Nanobody design against a DUF1492 domain-containing protein

The target, a DUF1492 domain-containing protein: MRPKDYLSQVRHIDNEIDSKIKLLEDLRARAMSIGSLEVKDKVQSSGGLDFSDWMDRYVDLQKEVTDKVDELIDLKQRIISQIDRMENPLYRLILVSRYLRDMRLGEIAARYNYNYGYIKNAHGNALLEFKEKNPEVFHD

The starting nanobody, numbered sequentially rather than by an antibody scheme: EVQLVESGGGLVQAGGSLRLFCAASGFTVSDADMAWLRQAPGKRREWVALIYDSGSAYYADSVKDRFTISRDNAKNTVSLQMNSLKPEDTAIYFCARDDDDDTELWGQGTQVTVSS

This is the structural model for those sequences.
């Protein structure tokens, strides 16, 4: 596994959480819409089992989100500790900015007044130091 | 399969303007990060401008406020508008599909020569 692939797990888990949260919001909005119409469509409402099944799925999805948030927090804390092992302060800044703050290298260069080519090269060297300082992660 | 072809280079007087074009095939430019780089004789290749798939653009300090990178999605092209040209801008200009890790260059480039 490349250092970039390991560090990119933060964004992947974060995206999965965002997707599940959006689904929860959609499900909650549909339940509220059904509740507000319930007086008018009482005869058309045939499934207490459908609402109970919906609630079970909603609770299960909430649990999935909670578990994924815990996973993300643990991963970020581990990555912060792993970055802190590195000696070069610019390399630490680049990896925190790129992988924990989701900044693109062009944005990092502009924000901190660096040449983009310089930051691009420094990012490659930062990944090499990250791997060197964290050999237990990159065996195989 | 993937191709980038640069064009629009030429000879121009200092203070003049020139527009470079990069025609892409095999992929959609609006889904990619695209860049312009340049190489002057006897010097290292340097990046000039970058446009991310989001549309955010970034420039080297030496060309900031003079050059503008843009896309034409209908023609599947990337362009570089170069204003207030200086002799120091004389170089071969390359279009590239950029990745934060890698840069892919696809051609011989297009020569820009700025006379004083």

All structures and binding outcomes here are computer predictions, not measurements.

1. How does T103S affect the predicted favourability of binding? It drops sharply from that of the starting design, the first incumbent. T103, in the binder's CDR3, hydrogen-bonds to target K120, but the variant cannot be placed on the target reliably. Serine keeps the hydroxyl and loses only a methyl group, so the contacts do not explain so large a fall.

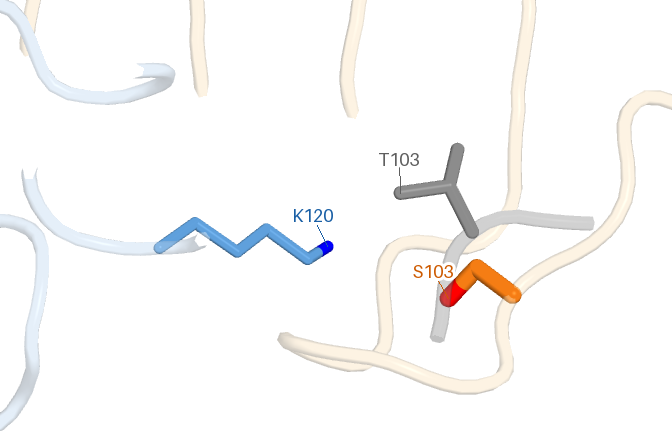
T103S overlaid on the earlier pose near target K120, with the old side chain gray, the new one orange and target residues blue. In every panel, a dashed line is a polar contact in that particular model; the discussion ignores those that don't recur across predictions.

2. Does D101R bring stronger predicted binding than the incumbent's? No, it weakens greatly. Binder D101, in CDR3, lies against target K4 and forms a salt bridge with it. Arginine puts a positive charge beside that lysine, and repulsion may be why no dependable binding geometry emerges.

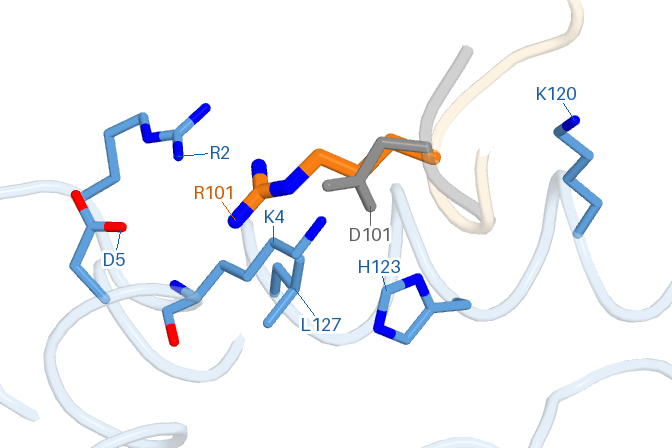
D101R overlaid on the earlier pose, with target R2, K4, K120 and H123.

3. Does D100E/D102G make the modelled association less stable? No, it becomes more stable, and this variant is the new incumbent. In CDR3, D100 forms salt bridges with target R98 and R104 and rests against L105. The longer E100 keeps these contacts, lies along R98 and also reaches K4. Binder position 102 only grazes target K120 before and after, while binder Y52 loses its hydrogen bond to the L105 backbone. Glutamate's reach into the basic cluster is a plausible cause, though the glycine may contribute.

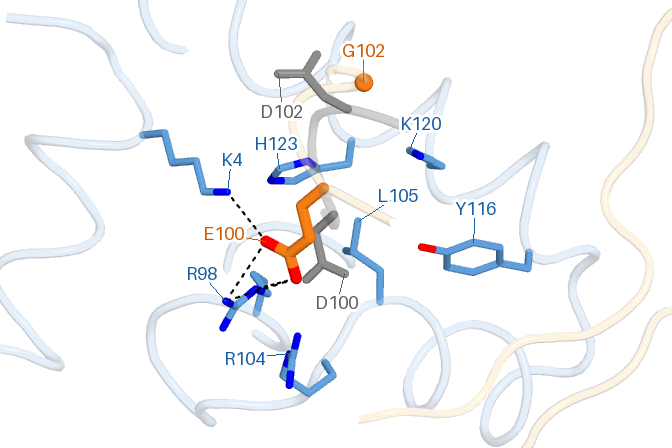
D100E/D102G, with target residues including K4, R98, R104, L105 and K120.

4. How is L50S/D101E predicted to fare against the incumbent? It fares far worse, and its position on the target is uncertain. Binder L50, in CDR2, sits against target Y116, and serine offers much less nonpolar surface to that ring. Glutamate keeps the charge with which D101 pairs with target K4, but changes its reach. Either mutation could be responsible.

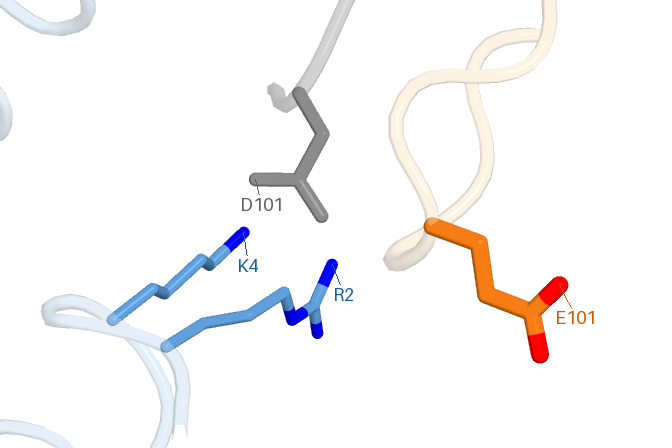
D101E overlaid on the earlier pose, with target R2 and K4.

5. What does L50Y do to the computed favourability of binding? It falls steeply. The leucine that meets target Y116 gives way to a larger, more rigid side chain, and no trustworthy complex is found. The space beside Y116 may suit a medium-sized aliphatic group better than a second ring.

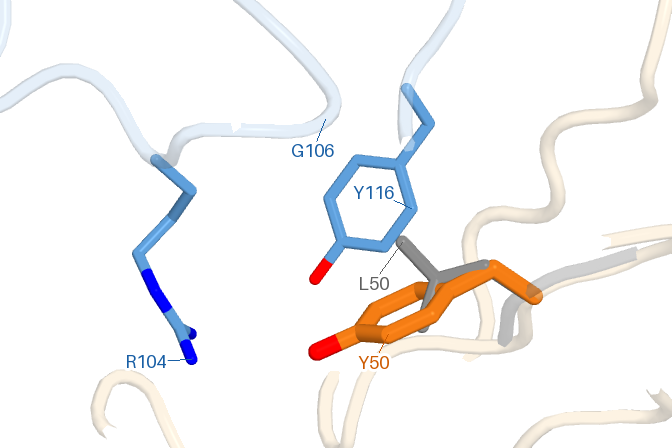
L50Y overlaid on the earlier pose, with target R104, G106 and Y116.

6. Is Y58Q expected to bind more strongly than the incumbent? No, much more weakly. Binder Y58, in CDR2, covers G106, E107 and A110 on a target helix, whereas the variant has no well-defined placement. Small glycine and alanine residues leave room for a flat ring, which flexible, polar glutamine probably replaces poorly.

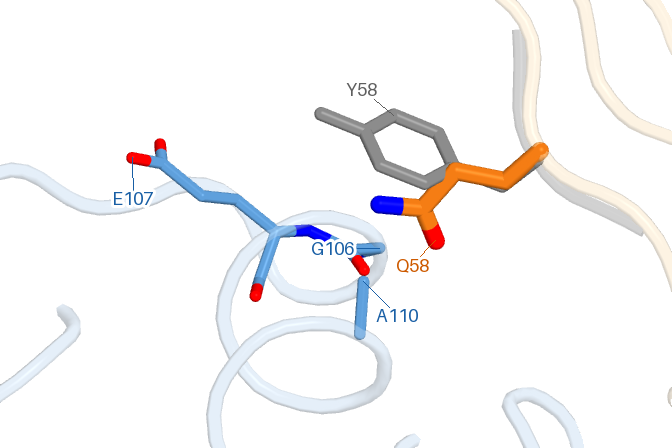
Y58Q overlaid on the earlier pose, with target G106, E107 and A110.

7. Does Y58F/E104Q destabilise the predicted association? No, stability is about the same, and the incumbent stays. F58 covers target G106, E107 and A110 as tyrosine does, suggesting that the hydroxyl is dispensable. In CDR3, glutamine gives up binder E104's salt bridge with target K120. Meanwhile binder E100 settles against K4 and G102 gains a backbone hydrogen bond to K120, so gains and losses may cancel.

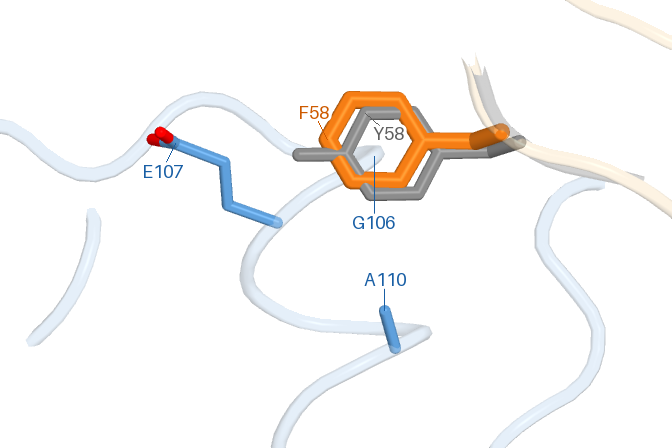
Y58F, with target G106, E107 and A110.

8. How does T103Y compare with the incumbent in predicted binding? It fares better and takes over. In the design from trial 3, binder T103 no longer has a lasting target contact. Y103 lies against target K120, and binder G102 gains a backbone hydrogen bond to the same residue. An aromatic face suits lysine's long hydrocarbon stem and charged tip, which probably explains the gain.

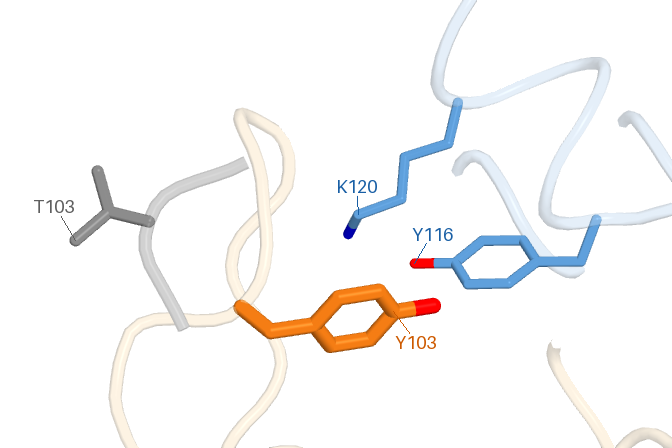
T103Y, with the old binder overlaid on the new pose, beside target Y116 and K120.

9. How is the modelled favourability of binding affected by E104Q? It is essentially unchanged, and the mutation is not kept. With Y103 in place, neither glutamate nor glutamine at binder position 104 holds a contact with the target, so the charge appears to matter little here.

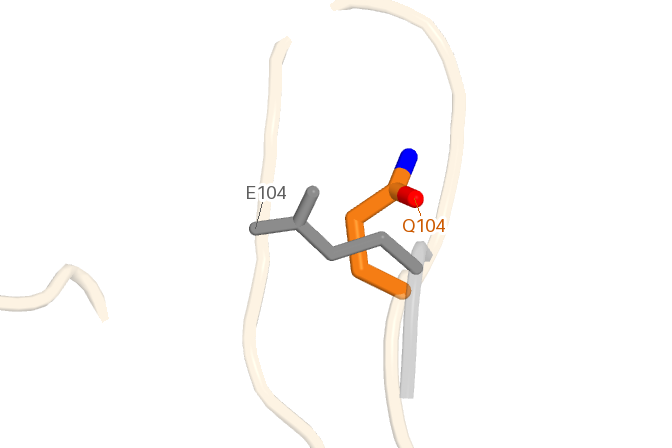
E104Q, with no target residue near enough to be drawn.

10. Does Y52E/E100W/Y103W strengthen predicted binding? No, it weakens drastically. Binder Y52, in CDR2, lies over target R104 and G106 and hydrogen-bonds to the G106 backbone, while E100 pairs with target K4 and R98, and Y103 leans on K120. The variant, which cannot be positioned with confidence, removes the ring at 52, replaces the acid at 100 with a bulky neutral group and enlarges the ring at 103. Their separate effects are unknown.

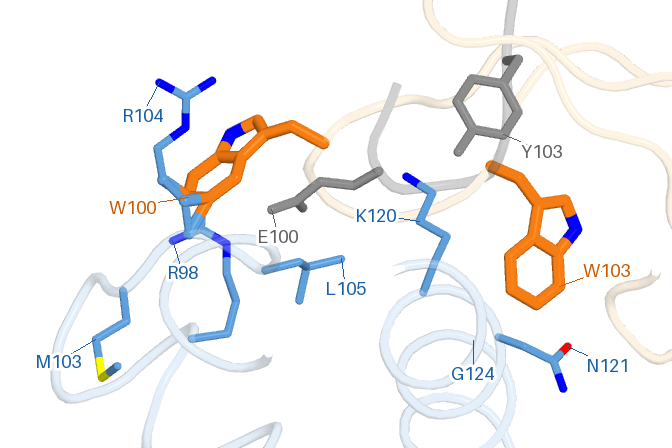
E100W/Y103W, with target residues including R98, R104, L105 and K120.

11. Does Y52N make the computed association less stable? Yes, far less, and no reliable arrangement of the pair is found. Asparagine can form hydrogen bonds, but it is probably too short to reproduce tyrosine's bond to the target G106 backbone and too small to cover R104 and G106. This time the loss traces to binder position 52 alone.

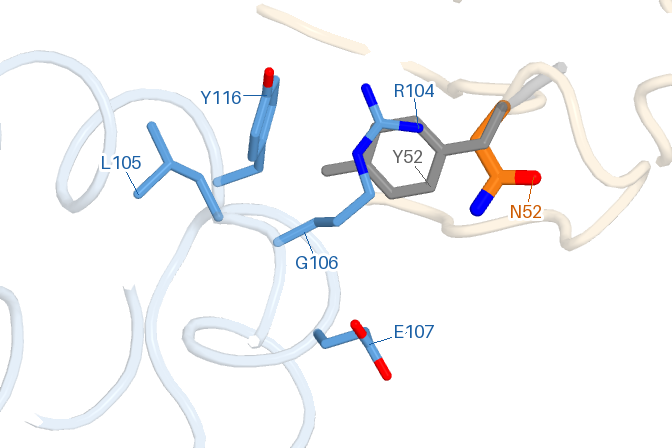
Y52N overlaid on the earlier pose, with target R104, L105, G106, E107 and Y116.

12. How does E100D/Y103T/E104Q fare in the predictions? It fares far worse than the incumbent. The shorter D100 keeps the salt bridge with target R98 and the contact with L105, but no longer reaches K4. T103 only brushes target K120, and binder position 104 stays out of contact. Since E104Q alone makes little difference, the reversions at 100 and 103 are the likely cause, in unknown proportions.

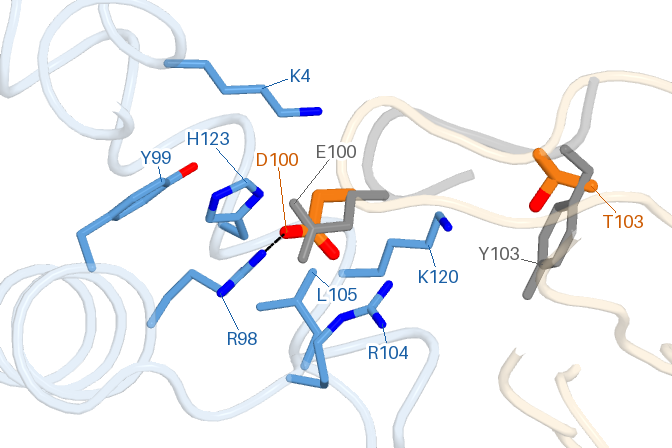
E100D/Y103T, with target residues including K4, R98, L105 and K120.

13. What happens to the predicted favourability of binding with D31S/Y58F/D99S? It goes up, and the new incumbent carries all three mutations. Binder position 31, in CDR1, has no persistent target contact either way. F58 preserves the ring over target G106, E107 and A110. S99, in CDR3, keeps the backbone hydrogen bond to target K120, which needs no particular side chain. These unchanged contacts do not explain the gain, and no single mutation can be credited.

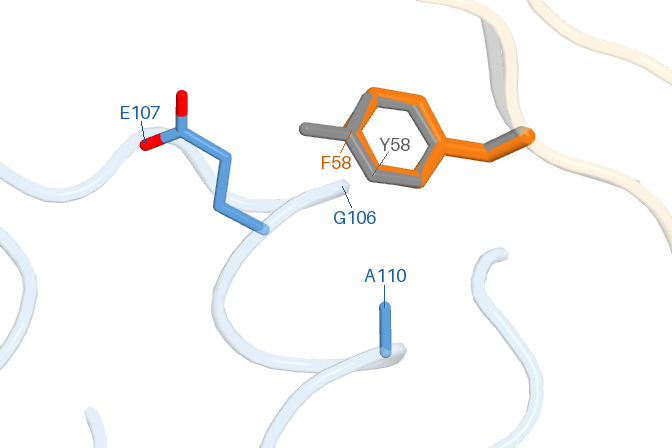
Y58F, with target G106, E107 and A110.

14. Does Y52S/F58T/Y103W give stronger modelled binding than the incumbent's? No, it is far weaker, and the binder shifts on the target. S52 loses tyrosine's hold on target R104 and G106, and T58 leaves the helix surface, only skimming N115. W103 contacts target G117, K120 and N121 and hydrogen-bonds to the G117 backbone. In the binder's framework, R45 gains backbone hydrogen bonds with target N121 and N125, and W47 moves from Y116 to N115. Binder L50 also leaves Y116, and D33 loses its salt bridge with R104. The CDR2 rings probably anchor the original orientation, though tryptophan may also drive the shift.

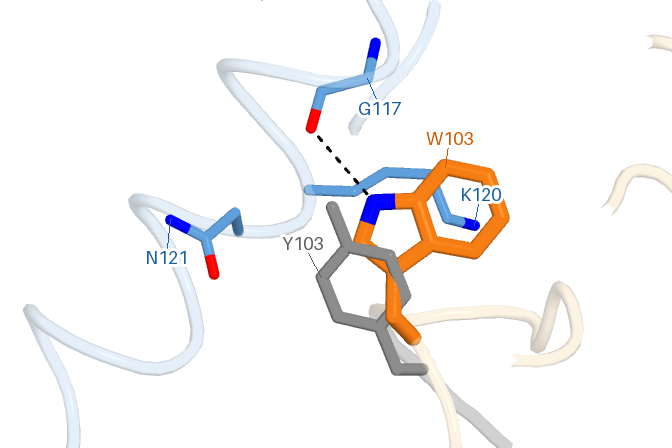
Y103W, with the old binder overlaid on the new pose, beside target G117, K120 and N121.

15. Is the association expected to be less stable with Y52M/Y103G? Yes, much less. M52 still lies over target R104 and G106 and also touches E107, but lacks the hydrogen bond to the G106 backbone. G103 has no side chain to lay against target K120. Binder E104 gains a salt bridge with K120, but E100 loses K4 and F58 loses E107. Both tyrosine replacements may contribute to the decline.

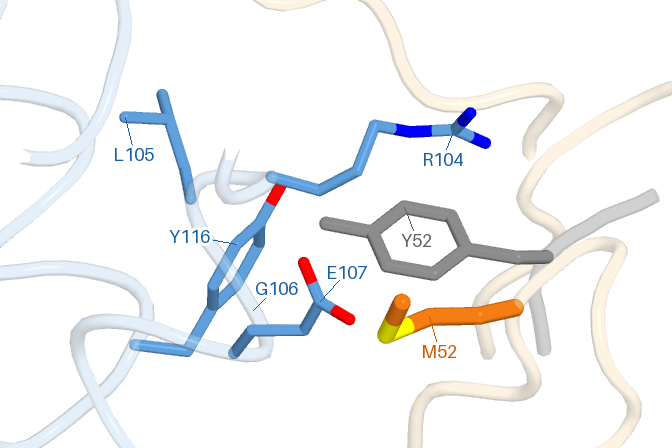
Y52M, with target R104, L105, G106, E107 and Y116.

16. How is Y103L predicted to fare beside the incumbent? It fares worse, and the incumbent stays. Leucine makes only glancing contact with target K120, where tyrosine lies firmly against it. A hydrophobic side chain alone seems insufficient, and the ring's reach and flat face probably matter.

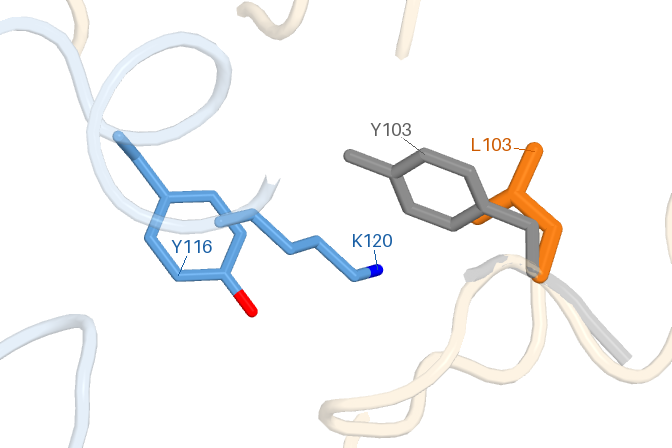
Y103L, with target Y116 and K120.

The best design overall comes from trial 13 and carries D31S/Y58F/D99S/D100E/D102G/T103Y. It has a confidently modelled interface and is predicted to bind far better than the starting nanobody.

Its sequence: EVQLVESGGGLVQAGGSLRLFCAASGFTVSSADMAWLRQAPGKRREWVALIYDSGSAFYADSVKDRFTISRDNAKNTVSLQMNSLKPEDTAIYFCARDSEDGYELWGQGTQVTVSS

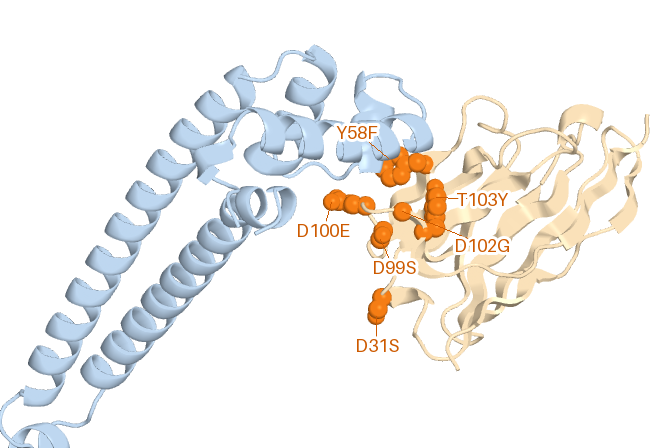
The final complex, with the target pale blue, the binder pale orange and side chains that differ from the start as orange spheres.

The predictions favour a binder that meets this target's basic residues with well-placed acids. Binder E100 pairs with target K4 and R98, D101 with K4, and D98 with K120, while D33 and D53 face R104, although positions 33, 53 and 98 are never varied here. Acids are not needed everywhere, since binder positions 31, 99 and 104 tolerate neutral residues, and S99 and G102 hold K120 through backbone hydrogen bonds.

The predictions also favour tyrosine at binder position 52 over target R104 and G106, phenylalanine or tyrosine at 58 over G106, E107 and A110, and tyrosine at 103 against K120. Leucine at 50 joins binder W47 and D98 around target Y116. They disfavour arginine at 101, tyrosine at 50, and trading the rings at 52, 58 or 103 for smaller or non-aromatic side chains.